Designing a minibinder for the sulfurtransferase SufU

The target is SufU, a zinc-dependent sulfurtransferase. The site on it is mostly helical, with aromatic and aliphatic side chains set among many acidic ones.

Target sequence: MSDLYREHILDHYRNPRNYGTLEPRDRSFEDSNPLCGDRVRIDLRLDNGTITDIAFSGRGCAISQASASILTEMVKGQSLDFVKELTADDLLEELGIPISPARRKCALLSLKVLKAAAYGLNEWPE

The binder has 89 residues and meets the site mainly through its first helix.

Starting sequence: DDDDDDDRDRRRSEYLRFRLLRVARFRLRFFRRRGGGPDGREFRFYRQLLRYLRSNDRDDYRLARRLARDDDRFRDLRRLIRAYRRLVR

The predicted pose of the binder on its target:
């Protein structure tokens, strides 16, 4: 089972889903993890509170990029209320590998950016 | 060599099954957390997808496909389910 989680992370790192930018876009935010230089941008297209399209771009370690790729699959087609209810544990569980305290921000940068784009929240997610 | 091809197909099917399981389990867990009802088409689709992934049965596949038909929310999942079916024997 841990081999499949590692394969899942490498798959999303090497073949990122929804990679790029959206034009036109309704919401957008970009942020970085200053400790390691990871940078993630997320663009949203919305219709009546539903995410009809999503893209991410940026650069960083495998964990930050795979996390962003996985997160876009989790929320595409879902409501902004769905995004509001997502927790750090929801995303960490989808990664499925142990994340040290030092790498927690790598794993959660994408969710921080998504919540900022969606609601203007400027805090690390819980 | 035929043994190498069978191992590659088995590994691919295991990974595709893993991906499909993760999506279905996450969606069902999230629906339960929000108090989602069992009658929703999306909920029924993910339950049926789990059933198919446990059984590999043709009738379970056909029902999962029917529940996902003509719904843009499931477009990528339909592709994954078809790829998985082609690999299982």
């Amino acid at each position: 089972m841990s081999d499949l989680y590692r394969e899942h992370i490498l798959d999303h790192y090497r073949n990122p889903r929804n990679y790029g930018t959206l034009e036109p876009r309704d919401r957008s935010f970009e942020d970085s993890n200053p400790l390691c230089g990871d940078r993630v941008r997320i663009d949203l297209r919305l219709d009546n509170g539903t995410i009809t399209d999503i893209a991410f771009s940026g650069r960083g370690c495998a964990i930050s990029q795979a996390s962003a790729s996985i997160l876009t699959e989790m929320v595409k087609g879902q409501s902004l209320d769905f995004v509001k209810e997502l927790t750090a544990d929801d995303l960490l569980e989808e990664l499925g590998i142990p994340i040290s305290p030092a790498r927690r921000k790598c794993a959660l940068l994408s969710l921080k950016v998504l919540k900022a784009a969606a609601y203007g929240l400027n805090e690390w997610p819980e | 060599d035929d043994d190498d091809d069978d191992d590659r197909d088995r590994r691919r099917s295991e990974y595709l099954r893993f991906r499909l399981l993760r999506v279905a389990r996450f969606r069902l867990r999230f629906f339960r957390r929000r108090g989602g009802g069992p009658d929703g088409r999306e909920f029924r689709f993910y339950r049926q997808l789990l059933r198919y992934l446990r059984s590999n049965d043709r009738d379970d596949y056909r029902l999962a496909r029917r529940l996902a038909r003509d719904d843009d929310r499931f477009r990528d999942l339909r592709r994954l389910i078809r790829a998985y079916r082609r690999l299982v024997r």

All structures here are computed, and every verdict on binding is a prediction from a modelled interface, not a measurement. Each step makes replacements in the working design, the best binder so far, and is compared with it.

1. Q: Binder Arg34, in helix 1, lies against target Glu85 and forms a salt bridge with it, while loop residue Gly40 has no lasting contact. What do p.Arg34Val and p.Gly40Ser do?

A: They are expected to help, and both enter the working design. Val34 rests on Glu85 without the charge pair, and Ser40 stays off the target. A compact side chain may suit position 34, but neither replacement can be credited alone.

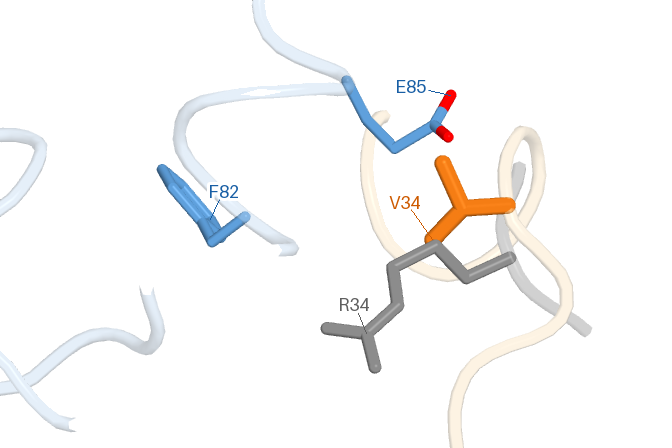
The binder's p.Arg34Val, with the old side chain gray, the new one orange, and target Phe82 and Glu85 blue. Throughout, dashed lines are the polar contacts of just the one model drawn; the text follows the consensus of the predictions, so the two can differ.

2. Q: In helix 1, Phe18 sits against target Leu4, Tyr5 and His8, and Phe30 against target Phe82, Glu85 and Leu86. How does a design with p.Phe18Leu and p.Phe30Trp fare?

A: It is far less likely to bind, by the model, and is dropped. No reliable placement emerges. Lost ring surface at 18 or crowding at 30 could be responsible.

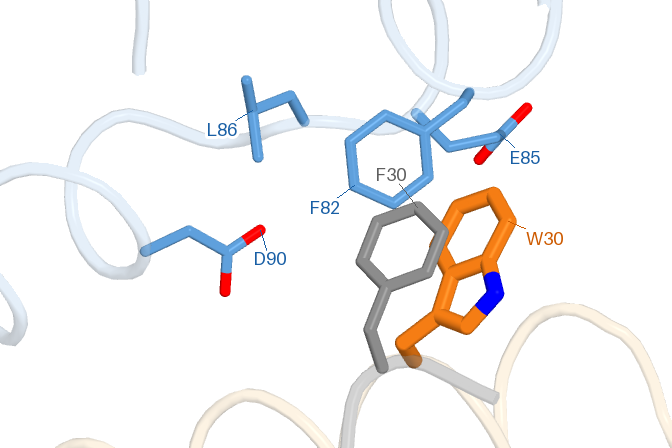
Replacement p.Phe30Trp with target Phe82, Glu85, Leu86 and Asp90.

3. Q: Binder Val34 rests on target Glu85. What follows from p.Val34Tyr?

A: This is expected to hurt greatly, so valine stays. Tyr34 still meets Glu85, but binder Arg33 loses its hydrogen bond to that residue's backbone. The bulky ring may displace its neighbour.

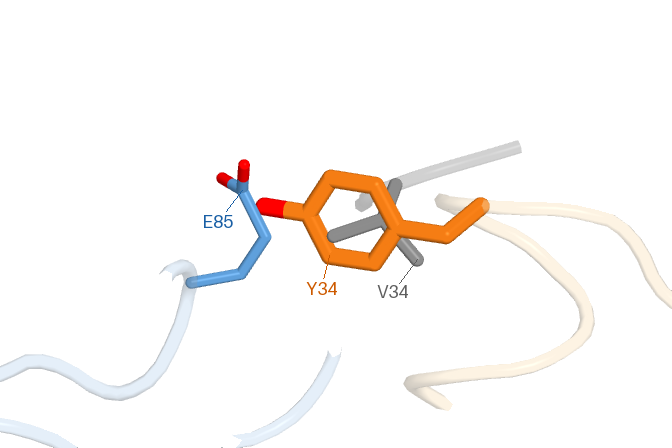
Replacement p.Val34Tyr beside target Glu85.

4. Q: Arg22, in helix 1, presses on and hydrogen-bonds to target His8, and forms a salt bridge with target Glu94. What is the effect of p.Arg22Leu?

A: By the model, the design is more likely to bind, and Leu22 is carried forward. It nestles against target Tyr5 and His8, suggesting that a nonpolar fit against these rings outweighs the lost polar bonds.

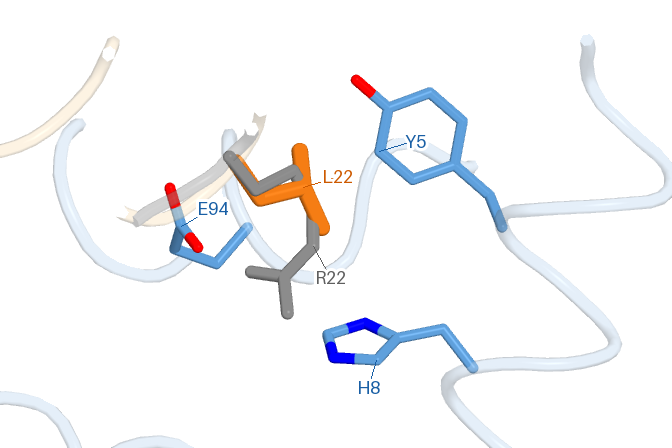
Replacement p.Arg22Leu with target Tyr5, His8 and Glu94.

5. Q: Phe26, a turn further along, contacts target Met74, Phe82, Leu86 and Asp90. What happens with p.Phe26Ser?

A: Binding becomes far less likely, by the model, and Phe26 is retained. Ser26 meets target Glu93 and Glu94 instead. Other contacts shift, with binder Leu22 leaving target Tyr5. Serine is probably too small and polar to cover the hydrophobic patch.

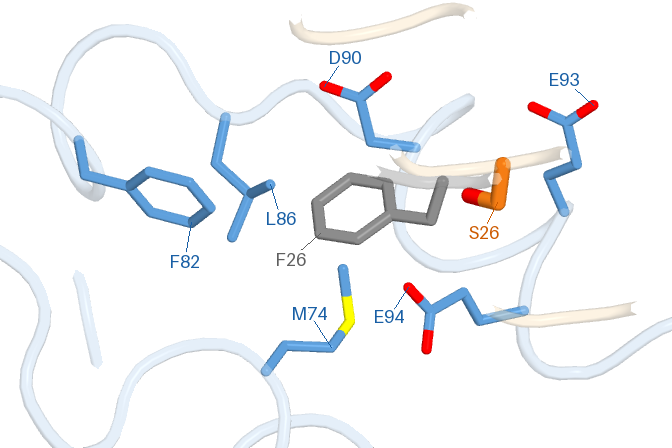
Replacement p.Phe26Ser with target Met74, Phe82, Leu86, Asp90, Glu93 and Glu94.

6. Q: Binder Leu22 lies on target Tyr5 and His8, and binder Phe26 on the patch around target Met74 and Phe82. What about p.Leu22Ala with p.Phe26Arg?

A: The pair is expected to hurt badly and is discarded. The binder cannot be placed with confidence. Alanine removes nonpolar surface and arginine brings charge to a hydrophobic patch, so either may contribute.

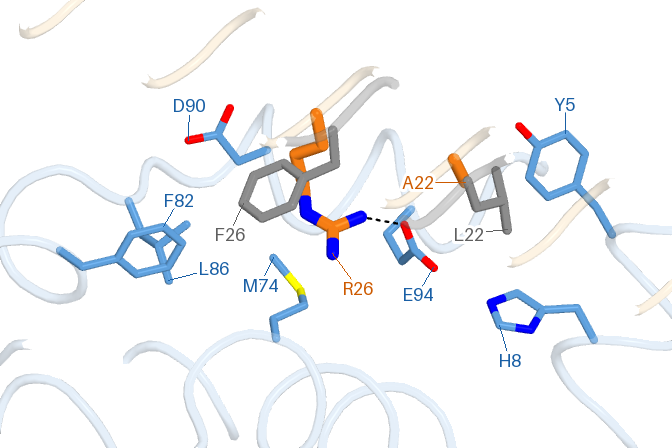
Replacements p.Leu22Ala and p.Phe26Arg with target residues including Tyr5, His8, Met74 and Phe82.

7. Q: In helix 1, Tyr15 lies along target Glu7, His8 and Asp11, hydrogen-bonding to Asp11. Binder Arg27 hydrogen-bonds to the target's Met74 backbone and contacts its Gln78 and Phe82. What comes of p.Tyr15His and p.Arg27Leu?

A: The model finds this design much less likely to bind, and neither is kept. Its position on the target is uncertain. Leucine cannot make arginine's hydrogen bond, and histidine may not reach Asp11, but their effects cannot be separated.

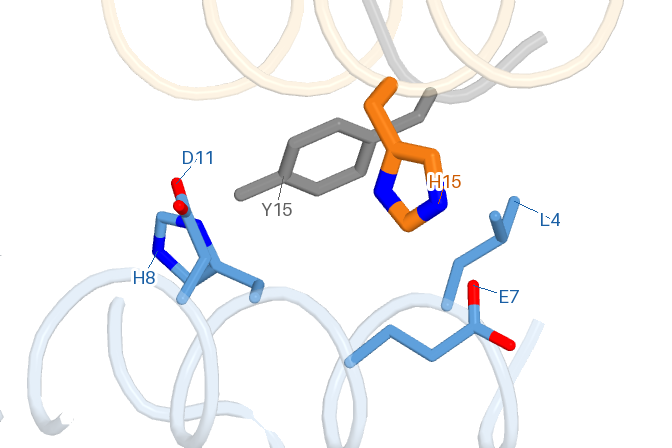
Replacement p.Tyr15His with target Leu4, Glu7, His8 and Asp11.

8. Q: Val23, in helix 1, has no persistent target contact. What does p.Val23Met change?

A: Predicted binding is about the same, so Val23 remains. Met23 grazes target Glu73, and binder Glu42 gains a hydrogen bond to target Gln78. These additions apparently count for little.

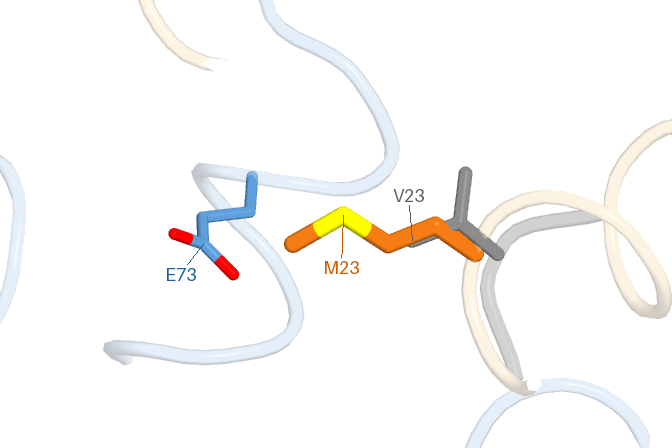
Replacement p.Val23Met near target Glu73.

9. Q: Arg73, in a binder loop, leans on target Gly77. How does p.Arg73Val fare?

A: It is expected neither to help nor to hurt, and is not adopted. Val73 only brushes target Gly77 and Gln78, which suggests that this loop contact is peripheral.

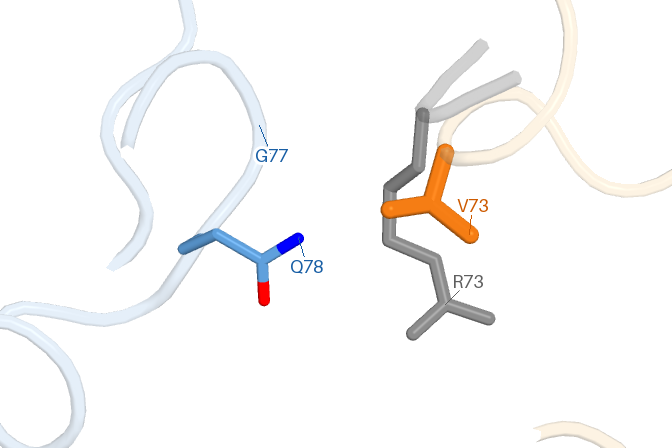
Replacement p.Arg73Val with target Gly77 and Gln78.

10. Q: Binder Tyr15 hydrogen-bonds to target Asp11. Binder Arg33 bonds to the target's Glu85 backbone and pairs with its Asp90. What do p.Tyr15Phe and p.Arg33Tyr do?

A: Together they are expected to hurt severely, and the working design stands. Phe15 keeps the ring contacts without the hydrogen bond, Tyr33 scarcely reaches Glu85, and binder Phe30 leaves target Glu85 and Leu86. Lost polar anchoring at either position is a plausible cause.

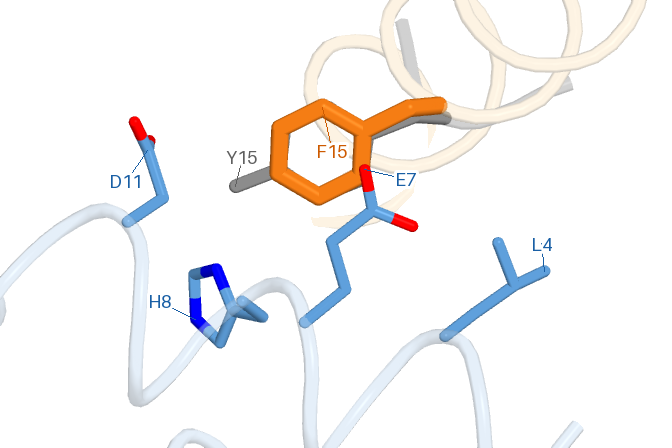
Replacement p.Tyr15Phe with target Leu4, Glu7, His8 and Asp11.

11. Q: Glu14, in helix 1, just skims target Leu4. What follows from p.Glu14Ala?

A: The design is about as likely to bind, by the model, and Glu14 stays. Alanine skims Leu4 too, so the charge here seems to matter little.

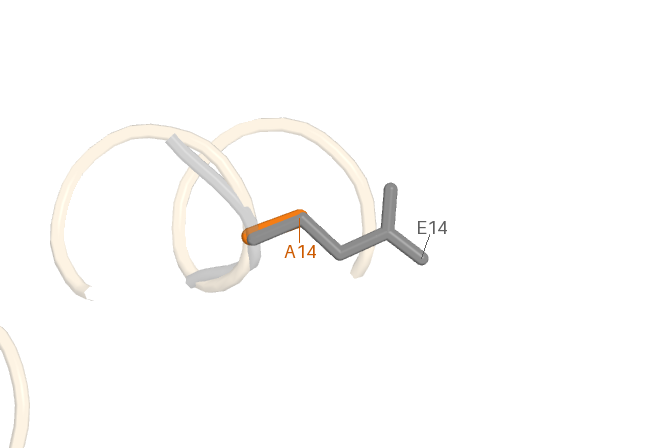
Replacement p.Glu14Ala, with no target residue near enough to draw.

12. Q: Binder Leu22 contacts target Tyr5 and His8, while Glu42, in helix 2, lightly touches target Gln78. What happens with p.Leu22Phe and p.Glu42Asp?

A: By the model, binding is far less likely, and both are set aside. Phe22 meets target Tyr5 and Glu94 but not His8, Asp42 makes no lasting contact, and binder Phe18 loses target Met1. The ring may fit less well than leucine, though it is not tested alone.

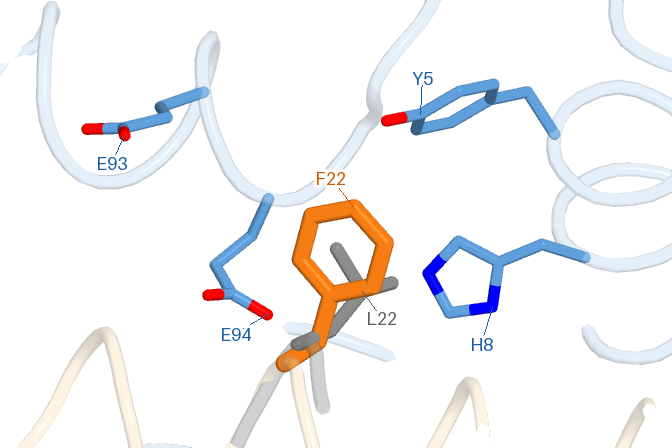
Replacement p.Leu22Phe with target Tyr5, His8, Glu93 and Glu94.

13. Q: Binder Phe30 lies on target Phe82, Glu85 and Leu86. What is the effect of p.Phe30Gly?

A: Little change in binding is expected, and glycine is not taken up. Gly30 hardly reaches Phe82, and binder Val34 loses Glu85. However, binder Leu22 and Phe26 gain target Glu94, and binder Val23 gains target Met74. The helix may resettle enough to offset the missing ring.

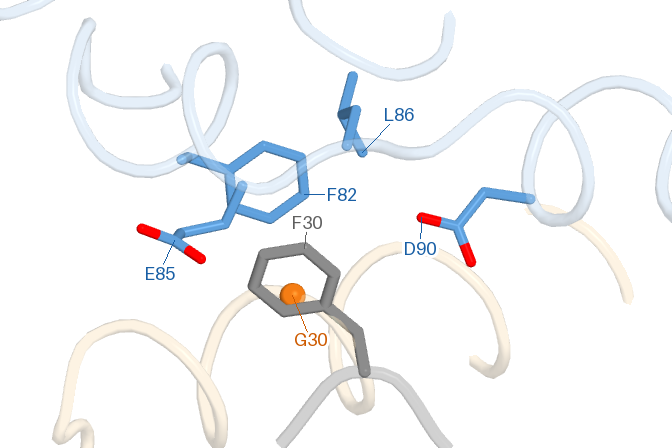
Replacement p.Phe30Gly with target Phe82, Glu85, Leu86 and Asp90.

14. Q: With binder Phe30 still on target Phe82, Glu85 and Leu86, what does p.Phe30Ile do?

A: It is expected to help, and joins the working design. Ile30 holds Phe82 and Leu86. Binder Val23 gains target Met74, binder Phe26 gains target Glu94, and binder Arg27 hydrogen-bonds to the target's Glu73 backbone. Isoleucine may let the helix settle as glycine does, while preserving nonpolar contact.

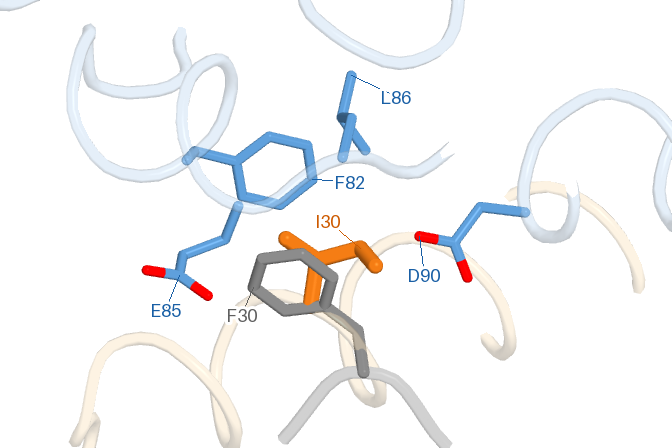
Replacement p.Phe30Ile with target Phe82, Glu85, Leu86 and Asp90.

15. Q: Tyr46, in helix 2, grazes target Gln78. How does p.Tyr46Phe fare?

A: The design is less likely to bind, by the model, so Tyr46 remains. Phe46 has no stable target contact, although binder Arg29 gains a salt bridge to target Glu94 and binder Glu42 a hydrogen bond to Gln78. The contacts do not readily explain the result.

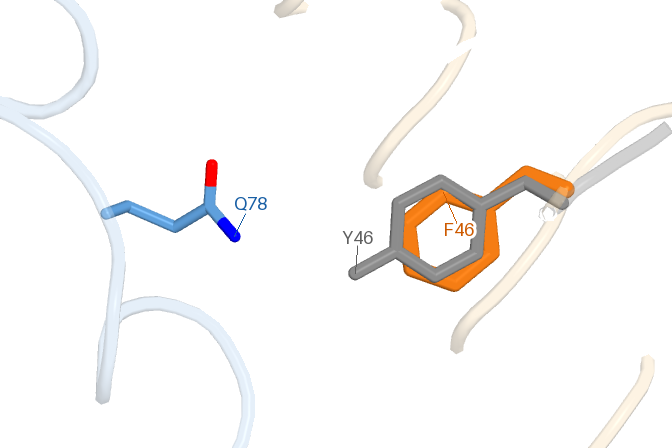
Replacement p.Tyr46Phe near target Gln78.

16. Q: Binder Phe26 now contacts target Met74, Phe82, Leu86, Asp90 and Glu94. What comes of p.Phe26Gln?

A: This is expected to hurt greatly and is not kept. Gln26 only brushes target Glu93 and Glu94. Binder Val23 loses Met74, and binder Arg27 loses its bonds to the target backbone at Glu73 and Met74. New contacts from binder Phe31 to target Gln78 and Phe82 apparently cannot make up for the missing ring.

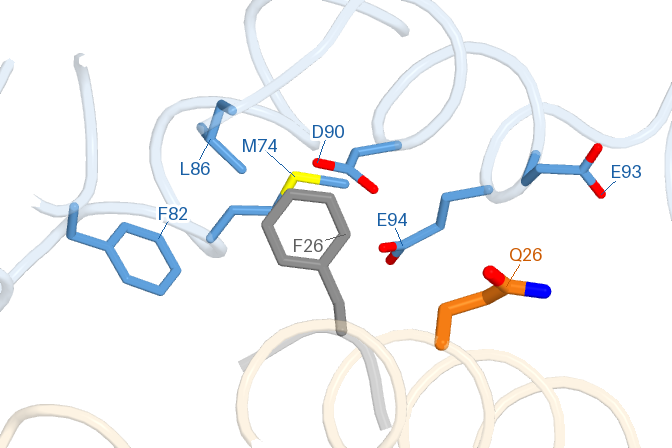
Replacement p.Phe26Gln with target Met74, Phe82, Leu86, Asp90, Glu93 and Glu94.

The best design overall carries p.Arg22Leu, p.Phe30Ile, p.Arg34Val and p.Gly40Ser. By the model, it is far more likely to bind than the start, and its interface is predicted with confidence.

Final sequence: DDDDDDDRDRRRSEYLRFRLLLVARFRLRIFRRVGGGPDSREFRFYRQLLRYLRSNDRDDYRLARRLARDDDRFRDLRRLIRAYRRLVR

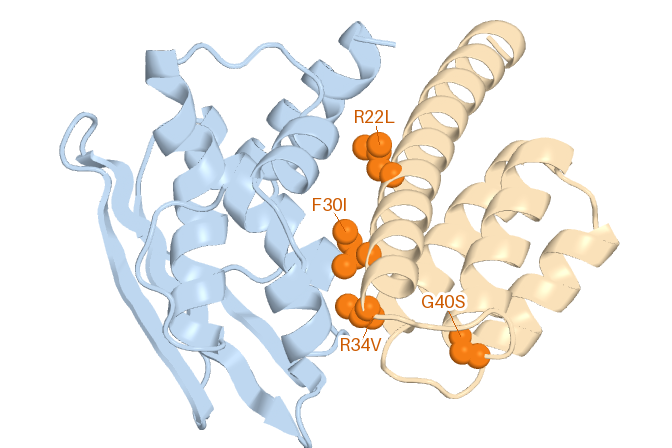
The final complex, with the target pale blue, the binder pale orange and the side chains that differ from the start as orange spheres.

The predictions favor a helix with a nonpolar centre and polar anchors around it. On the binder, that means aromatic Phe26 over target Met74, Phe82 and Leu86, with Leu22 against target Tyr5 and His8, and compact, branched side chains at 30 and 34. Binder Phe18 extends the nonpolar face, Tyr15 hydrogen-bonds to target Asp11, and binder Arg27 and Arg33 bond to the target backbone. These last four look worth keeping, although each is changed only alongside another residue.

The predictions disfavor polar side chains at binder position 26, tyrosine at 34 and removal of the Tyr46 hydroxyl. Paired replacements also cast doubt on phenylalanine or alanine at 22 and tryptophan at 30. Acidic as this site is, a well-sized nonpolar side chain can be expected to serve better than a salt bridge, as it does at position 22.